The starting design was a 70-residue minibinder that laid three helices and their connecting loops against a largely hydrophobic surface of a bacterial DUF1795 domain-containing protein. All structures and binding outcomes described here were computed, not measured.

Target sequence: MKLKLDFVSNSSSTSFVYISDDELTEEVFLRAAGVDRDGPVGDLFSQMFYEISTSLQQYGEQLTTKIAADKFSGSHEFTPEVIEKMKVAIDQGKRVITSTLSSDGSLAESVLCMAMFEIDSDHFYINAYNNYW

Starting binder sequence: MKRYNVKVSEKQRKKLKEAAKKYVEQTTKKYSLEELIEVTVEFNENSKNISKNTKLFMVILYDEAEKAAQ

Co-folded model of the target and the binder:
Amino acid sequence: MKLKLDFVSNSSSTSFVYISDDELTEEVFLRAAGVDRDGPVGDLFSQMFYEISTSLQQYGEQLTTKIAADKFSGSHEFTPEVIEKMKVAIDQGKRVITSTLSSDGSLAESVLCMAMFEIDSDHFYINAYNNYW
Amino acid sequence: MKRYNVKVSEKQRKKLKEAAKKYVEQTTKKYSLEELIEVTVEFNENSKNISKNTKLFMVILYDEAEKAAQ
Repeated sequence: MKLKLDFVSNSSSTSFVYISDDELTEEVFLRAAGVDRDGPVGDLFSQMFYEISTSLQQYGEQLTTKIAADKFSGSHEFTPEVIEKMKVAIDQGKRVITSTLSSDGSLAESVLCMAMFEIDSDHFYINAYNNYW
Repeated sequence: MKRYNVKVSEKQRKKLKEAAKKYVEQTTKKYSLEELIEVTVEFNENSKNISKNTKLFMVILYDEAEKAAQ
């Protein structure tokens, strides 16, 4: 009997970038998303914050030069538009951190690993464009 | 509910639909379907900070919550 899995497995990783002067906090993340922590999707978005924050802490790599950002040119991890945002942010002295997420298991990770996840707020920018999904 | 064209395969959309169904079932242990529906509408109408792609799961969640309420 053959396995019925197509391409199955969504055990993929996706790259994302975080741009901000400050560390990301749960309150800032939820406010940018317009989500009440005590509401029906509060646990979902809190879990998304946890996955992002944990990834930044464990696997985050800060880009300090525009040459480092240009190393993503021609890859499928970021668009030219996002790479330009990274370079502008580096010129402004903002922190530009890249990291990865896995789509294994959790609903929050599955939502985050969808194509073109993006939040652009006054306090931070996150983009996971061109994801495997 | 406003809807968006989002580039996602049919298989990925099915997986998101199944995940949304499970979330509706879990959420109704603590929240009413009406509360969940209202929140998905508010999220969809919320600020300029959030792209249409990010809203996709919440639109799917709205659809599954509506089905469950009927």

In the binder's first helix, Leu16 rested on target Met114, and Tyr23 lay against target Val41, Leu44 and Leu107. Binder Thr27, Tyr31, Leu36 and Val39 surrounded target Pro40, while Phe43 in the second helix met target Val35 and Phe45. Asn49, in the following loop, hydrogen-bonded to the target backbone. The third helix placed Phe57 against target Leu44, Leu107 and Val111, and Met58 against target Val41 and Phe45. Each variant was compared with its parent sequence, the best design up to that point.

## Variant 1: position 43

Replacing phenylalanine 43 with asparagine was computed to be unfavorable. The small amide formed a hydrogen bond to the backbone of target Ala33 but gave up the ring's contacts with target Val35 and Phe45. The polar bond was apparently poor compensation for uncovering these hydrophobic side chains.

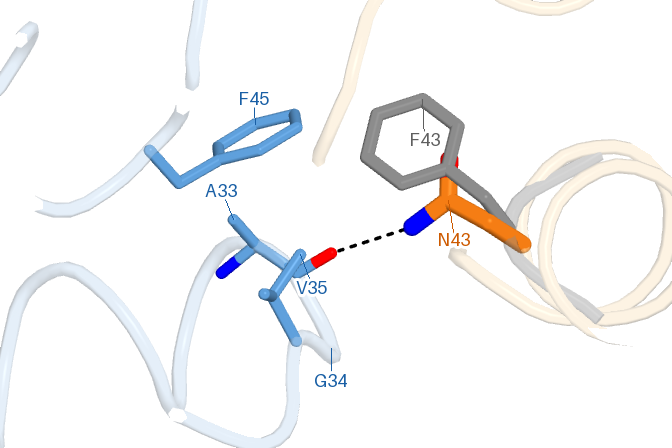
Phenylalanine 43 to asparagine near target Ala33, Val35 and Phe45, with the old side chain gray, the new one orange and target residues blue. In every panel, a dashed line is a polar contact in that particular model; some don't hold up in repeat predictions, and the text doesn't count them.

## Variant 2: positions 16, 39 and 57

Together, leucine 16 to glutamate, valine 39 to tryptophan and phenylalanine 57 to methionine produced a large predicted loss. The binder could no longer be placed reliably. A charge beside target Met114, crowding at target Pro40 and the removal of a ring from the third helix were all plausible causes, but could not be separated.

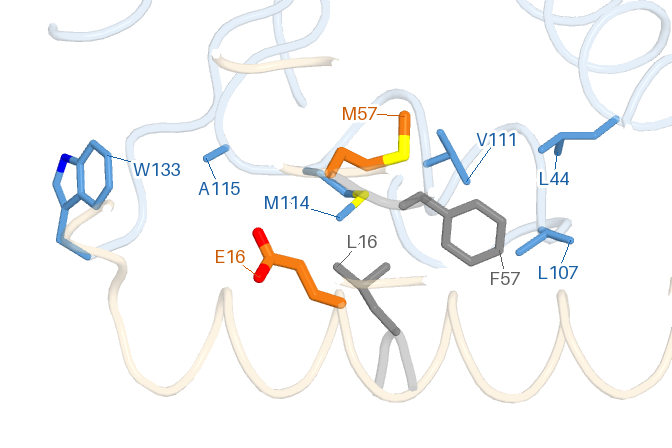
Phenylalanine 57 to methionine and leucine 16 to glutamate, with target Leu44, Leu107, Val111 and Met114.

## Variant 3: positions 12, 49 and 58

The combination of glutamine 12 to isoleucine, asparagine 49 to arginine and methionine 58 to phenylalanine was strongly disfavored by the calculation. The binder shifted, its Ile12 and Lys15 reaching target Met114 and its Phe58 adding target Leu44. Arg49 kept the backbone pairing with target Asp120 but lost the hydrogen bond to target Ala32 and the packing against Asp120 and Ser121. Loosening this loop may have outweighed the new hydrophobic contacts, although no replacement was tested alone.

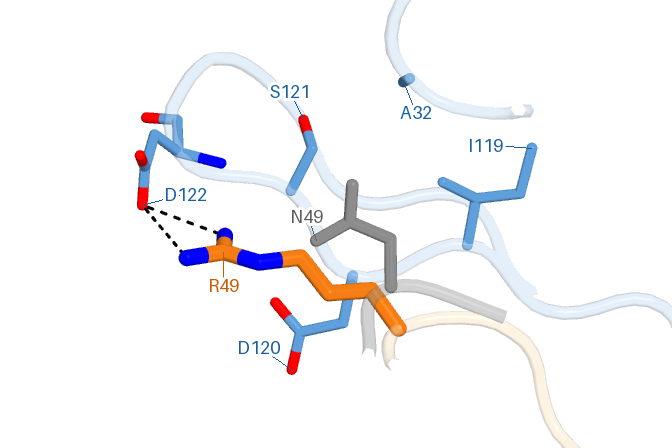
Asparagine 49 to arginine, with target Ala32, Asp120 and Ser121.

## Variant 4: position 15

Lysine 15 to methionine left predicted binding about the same. The lysine, in the first helix, had no consistent partner, whereas methionine reached target Phe7 and Trp133. Binder Ser47 also gained a hydrogen bond to the backbone of target Ala33. These additions brought no evident advantage, and the parent sequence was retained.

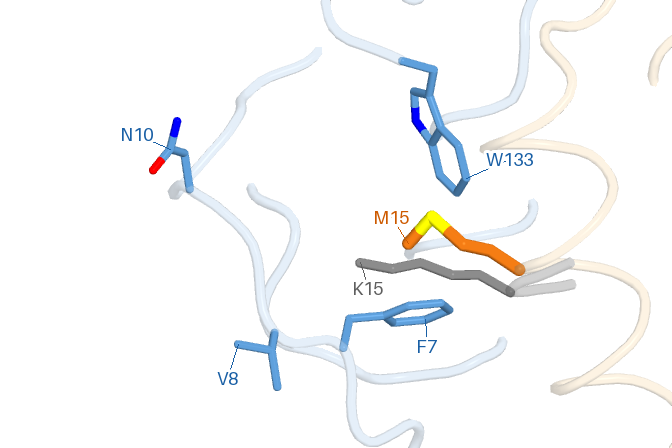
Lysine 15 to methionine, beside target Phe7 and Trp133.

## Variant 5: position 43

With phenylalanine 43 changed to proline, the modelled interface deteriorated sharply. No dependable binding arrangement emerged. Proline lacks both the aromatic surface that had covered target Val35 and Phe45 and the backbone NH used in helical hydrogen bonding, so it probably disturbed the second helix as well as the contact.

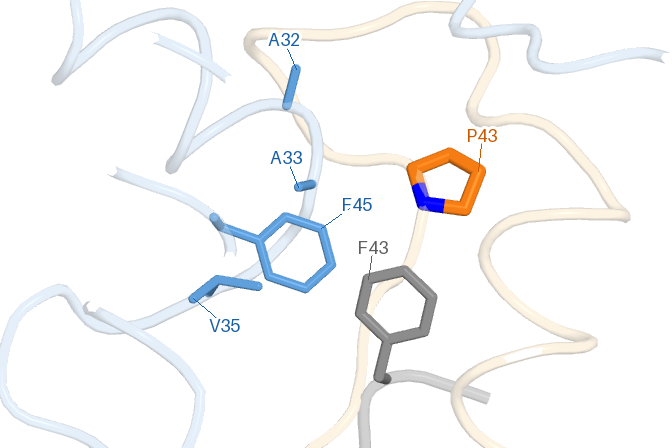
Phenylalanine 43 to proline, superimposed on the parent's pose near target Val35 and Phe45.

## Variant 6: position 7

Lysine 7 to tyrosine was computed to be neutral and was not kept. This loop lysine had only grazed target Ala115, and tyrosine found no lasting partner, consistent with a peripheral position. The bond from binder Ser47 to target Ala33 appeared again without apparent benefit.

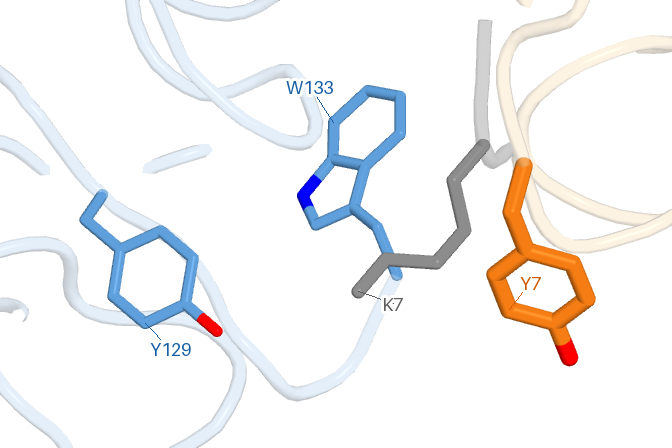
Lysine 7 to tyrosine, with target Tyr129 and Trp133.

## Variant 7: positions 12, 43 and 61

Glutamine 12 to serine, phenylalanine 43 to glutamate and leucine 61 to lysine were jointly computed to be highly unfavorable. The binder's placement became uncertain. Its Gln12 and Leu61 had made only marginal contact, with target Tyr132 and Val41 respectively. Given the earlier results at position 43, a carboxylate facing hydrophobic residues was the likeliest cause, though the other replacements may have contributed.

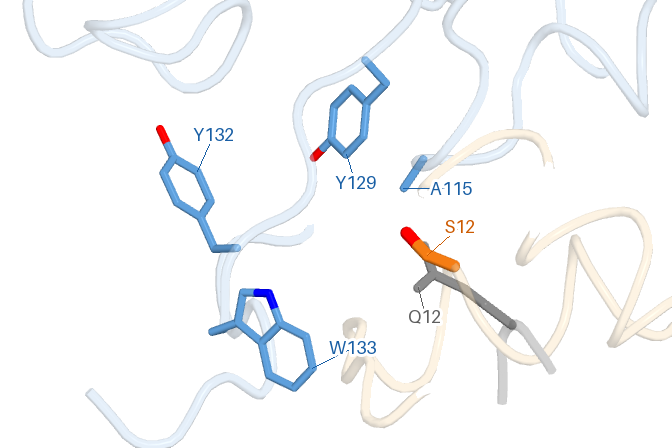
Glutamine 12 to serine, with target Tyr132 and Trp133.

## Variant 8: position 53

Changing asparagine 53 to glutamate made no appreciable difference to the calculation. Both side chains leaned from the third helix onto target Met116, suggesting that this contact tolerated a charge. Binder Tyr23 additionally touched target Leu3, but the parent sequence stood.

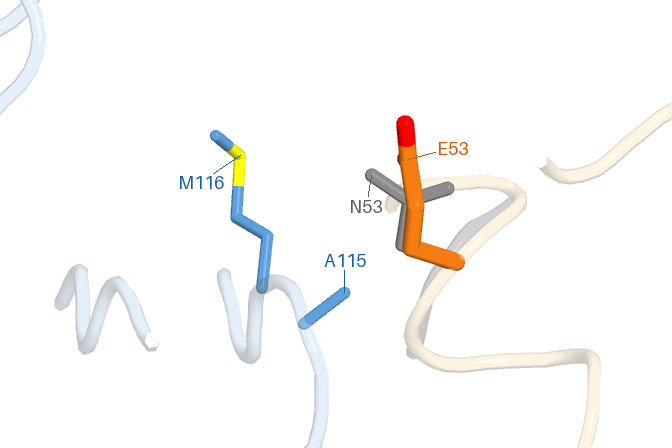
Asparagine 53 to glutamate, beside target Ala115 and Met116.

## Variant 9: positions 15, 19 and 53

A variant carrying lysine 15 to arginine, alanine 19 to leucine and asparagine 53 to glutamate was predicted to bind better. Arg15 hydrogen-bonded to target Ser110, and Leu19 settled against target Leu107, which alanine had scarcely reached. Glu53 stayed on target Met116, while binder Ile50 lost contact with target Ala33. Since Glu53 alone had been neutral, the gain probably came from the longer reach of one or both first-helix replacements. All three entered the parent sequence.

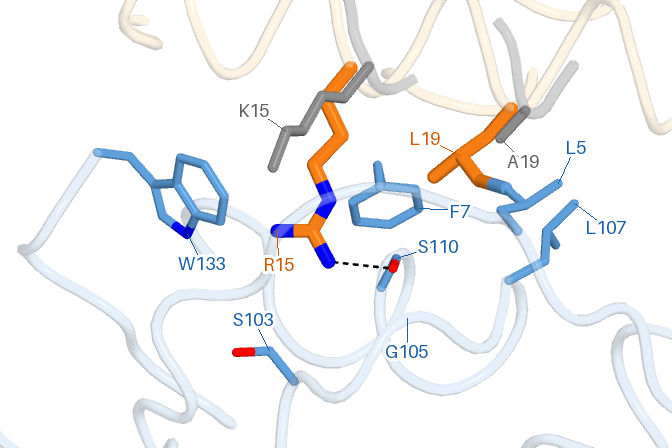
Lysine 15 to arginine and alanine 19 to leucine, with target Leu107 and Ser110.

## Variant 10: position 31

Tyrosine 31 to isoleucine caused a large predicted loss and left the binding geometry unresolved. From the loop after the first helix, tyrosine had covered target Asp38, Gly39 and Pro40 and hydrogen-bonded to the backbone of the first two. Isoleucine offers neither a flat ring nor a hydroxyl, so hydrophobicity alone appeared insufficient here.

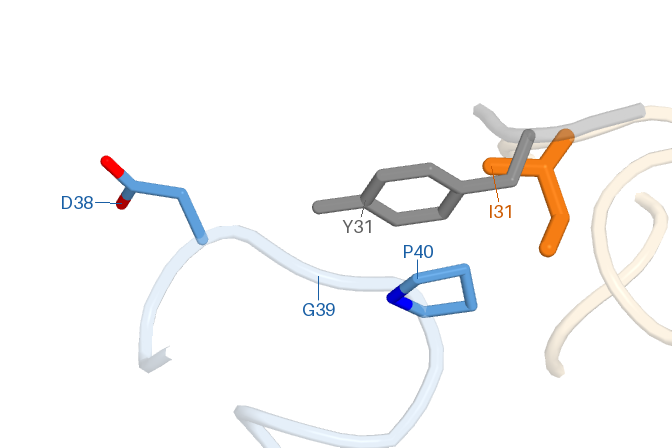
Tyrosine 31 to isoleucine, with target Asp38, Gly39 and Pro40.

## Variant 11: position 50

Isoleucine 50 to tyrosine was disfavored by the calculation. The larger loop residue kept its contact with target Ile119 and added target Ala33 and Phe45, but neighboring binder Ser51 no longer lay against target Glu118. Accommodating the ring may have compromised the loop's fit along the target strand.

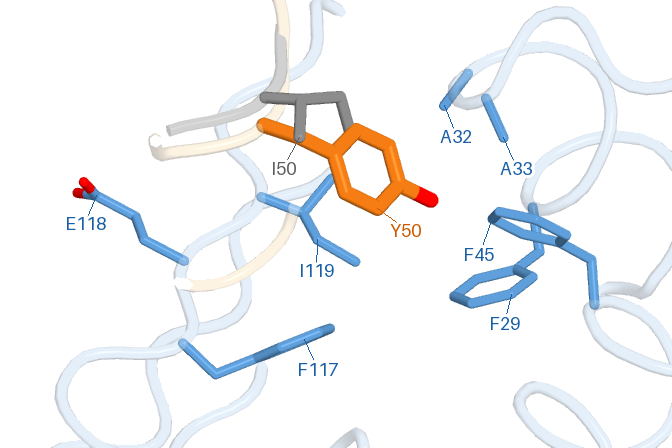
Isoleucine 50 to tyrosine, among target Ala33, Phe45, Glu118 and Ile119.

## Variant 12: positions 15, 26 and 39

When arginine 15 to tyrosine, glutamine 26 to tyrosine and valine 39 to leucine were combined, the binder was predicted to bind far worse. No trustworthy complex was obtained. Gln26 had lacked a regular partner, so losing arginine's bond to target Ser110 or adding bulk against target Pro40 and Val41 seemed likelier explanations, neither of them isolated.

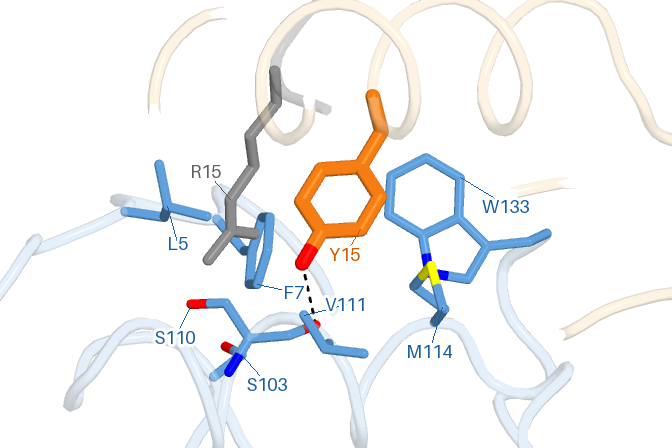
Arginine 15 to tyrosine, with target Ser110, Met114 and Trp133.

## Variant 13: position 39

On changing valine 39 to alanine, the modelled interface improved. Alanine still touched target Pro40 and Val41 from the second helix, but the binder shifted, bringing Arg15 onto target Met114 and Leu19 onto target Val111 and Met114. Binder Tyr23 left target Val41, and Tyr31 lost its bonds to the target backbone. The smaller side chain may have allowed a better overall seating, and it was carried forward.

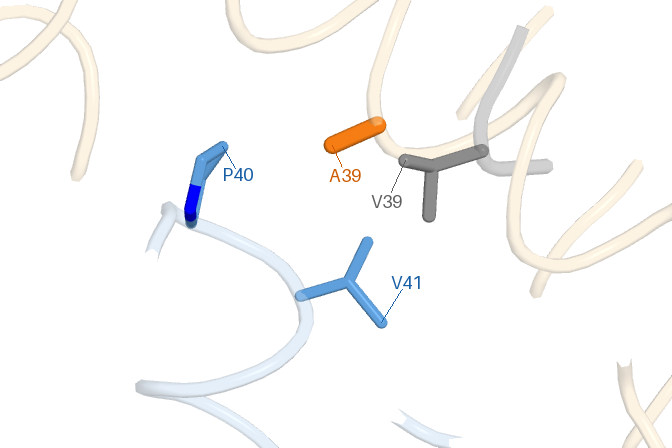
Valine 39 to alanine, against target Pro40 and Val41.

## Variant 14: position 57

Phenylalanine 57 to isoleucine gave a predicted loss. Isoleucine retained target Val111 and added Met114, yet the binder moved. Its Leu19 exchanged target Ser110 and Val111 for Ser106 and Leu107, and its Arg15 left target Met114, although Tyr31 regained a bond to target Asp38. The ring may have helped to position the first helix.

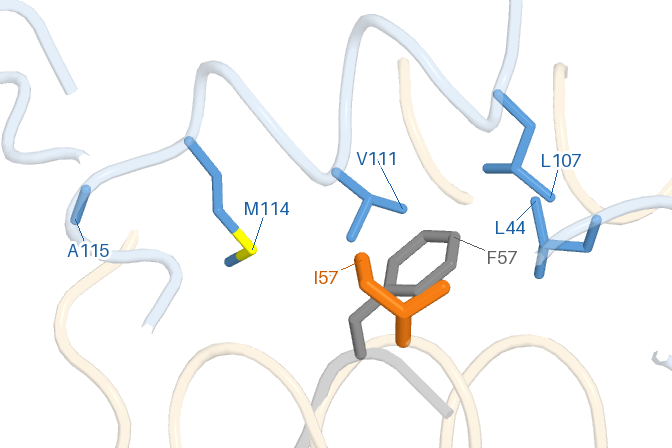
Phenylalanine 57 to isoleucine, with target Leu107, Val111 and Met114.

## Variant 15: position 27

Threonine 27 to glutamine was computed to be unfavorable. Both residues touched target Pro40 from the first helix, and the differences lay elsewhere. Binder Tyr31 lost its hydrogen bond and packing with target Asp43, and binder Lys48 its backbone pairing with target Ala33. New contacts with target Gly39, Met116 and Ile119 apparently did not compensate.

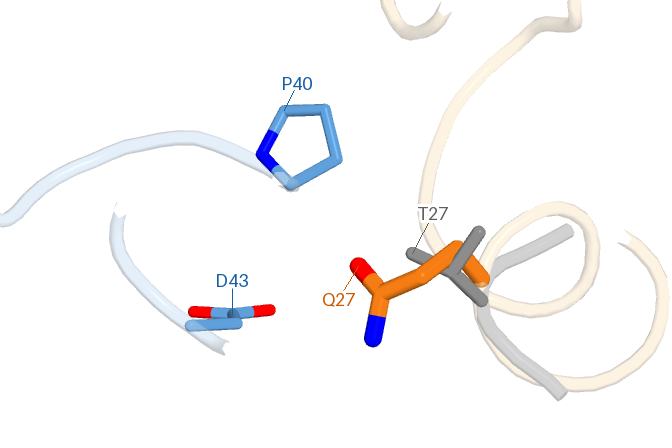
Threonine 27 to glutamine, near target Pro40 and Asp43.

## Variant 16: position 15

Returning arginine 15 to lysine had essentially no predicted effect. Either long side chain could lie on target Met114, although binder Gln12 lost contact with target Trp133. Arginine was retained, but the result suggested that Leu19 had mattered more in variant 9, with the caveat that the binder had since shifted.

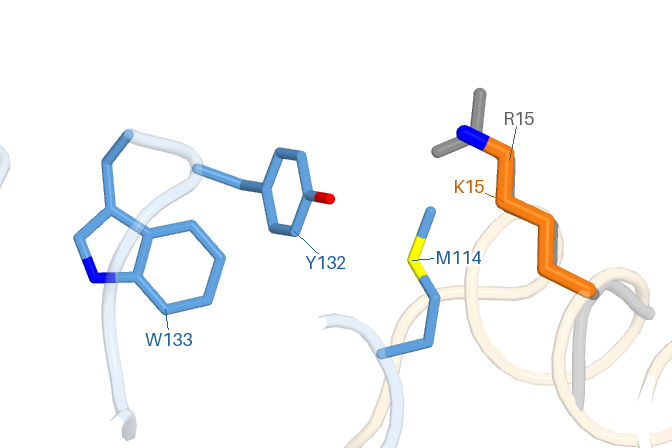
Arginine 15 to lysine, with target Met114 and Trp133.

## Variant 17: position 23

Tyrosine 23 to phenylalanine was neither favored nor disfavored by the calculation. The ring remained on target Leu44, but the hydrogen bonds to the target backbone at Pro40 and Leu44 disappeared, and binder Gln26 took over the contact with target Leu107. The hydroxyl thus seemed dispensable, though tyrosine stayed in the parent sequence.

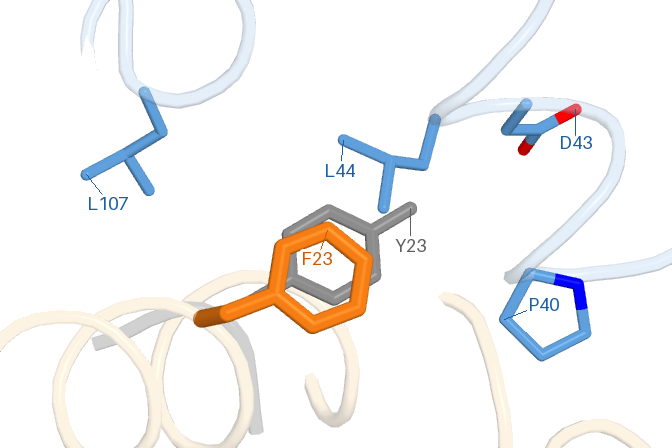
Tyrosine 23 to phenylalanine, with target Pro40, Leu44 and Leu107.

## Variant 18: position 16

Leucine 16 to methionine yielded a predicted gain and was adopted. Methionine kept target Met114 and relinquished target Ala115, which binder Glu53 now touched. Binder Ile50 moved from target Ala33 to Ile119, and Ser51 bonded to the backbone of target Glu118, while binder Arg15 and Thr27 left target Met114 and Pro40 respectively. The local contacts did not explain the gain; the flexible, unbranched side chain may have eased the fit elsewhere.

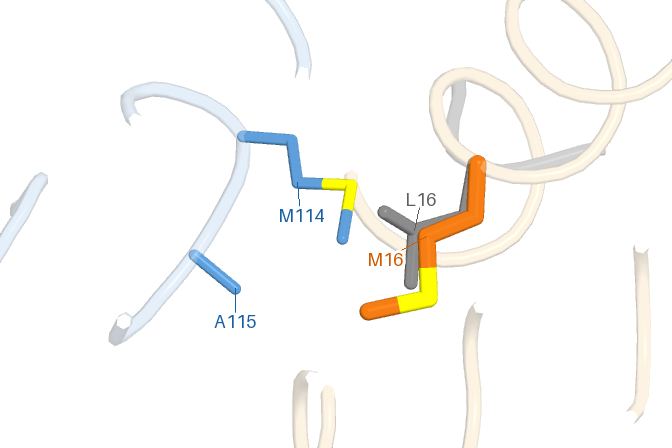
Leucine 16 to methionine, beside target Met114 and Ala115.

## The resulting design

Variant 18 was the best of the series and was predicted to bind far better than the starting design, with a confidently modelled interface. It differed from the start by Arg15, Met16, Leu19, Ala39 and Glu53.

Final binder sequence: MKRYNVKVSEKQRKRMKELAKKYVEQTTKKYSLEELIEATVEFNENSKNISKETKLFMVILYDEAEKAAQ

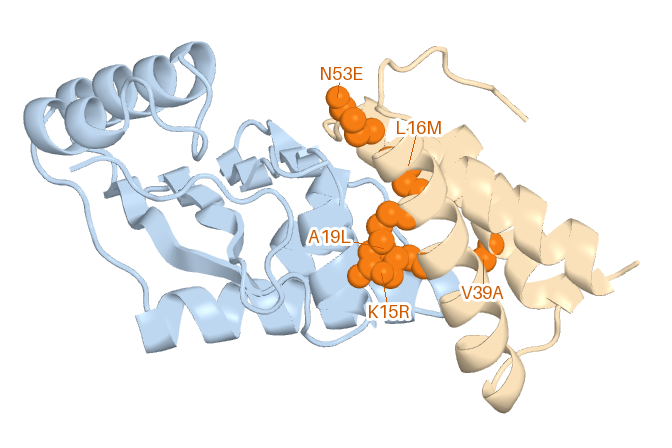
The final complex, with the target pale blue, the binder pale orange and side chains that differ from the start as orange spheres.

The predictions favored aromatic residues at three binder positions: Tyr31 over target Gly39, Pro40 and Asp43, Phe43 against target Val35, Val41 and Phe45, and Phe57 against target Val111 and Met114. Around target Met114 they favored methionine at binder position 16 and, less directly, leucine at 19. Near target Pro40 they preferred compact side chains, alanine at 39 and threonine at 27. The best design also paired the backbones of Asn49 and Ser51 with target Asp120 and Glu118, with isoleucine preferred to tyrosine between them.

Binder positions 7, 15 and 53 tolerated the single replacements tried, and phenylalanine sufficed at 23. The calculations argued against polar residues or proline at 43, isoleucine in place of the rings at 31 and 57, and added bulk at 27, 50 and probably 39. Extra contacts alone did not ensure a predicted gain, which seemed to depend on how the whole binder sat on the target.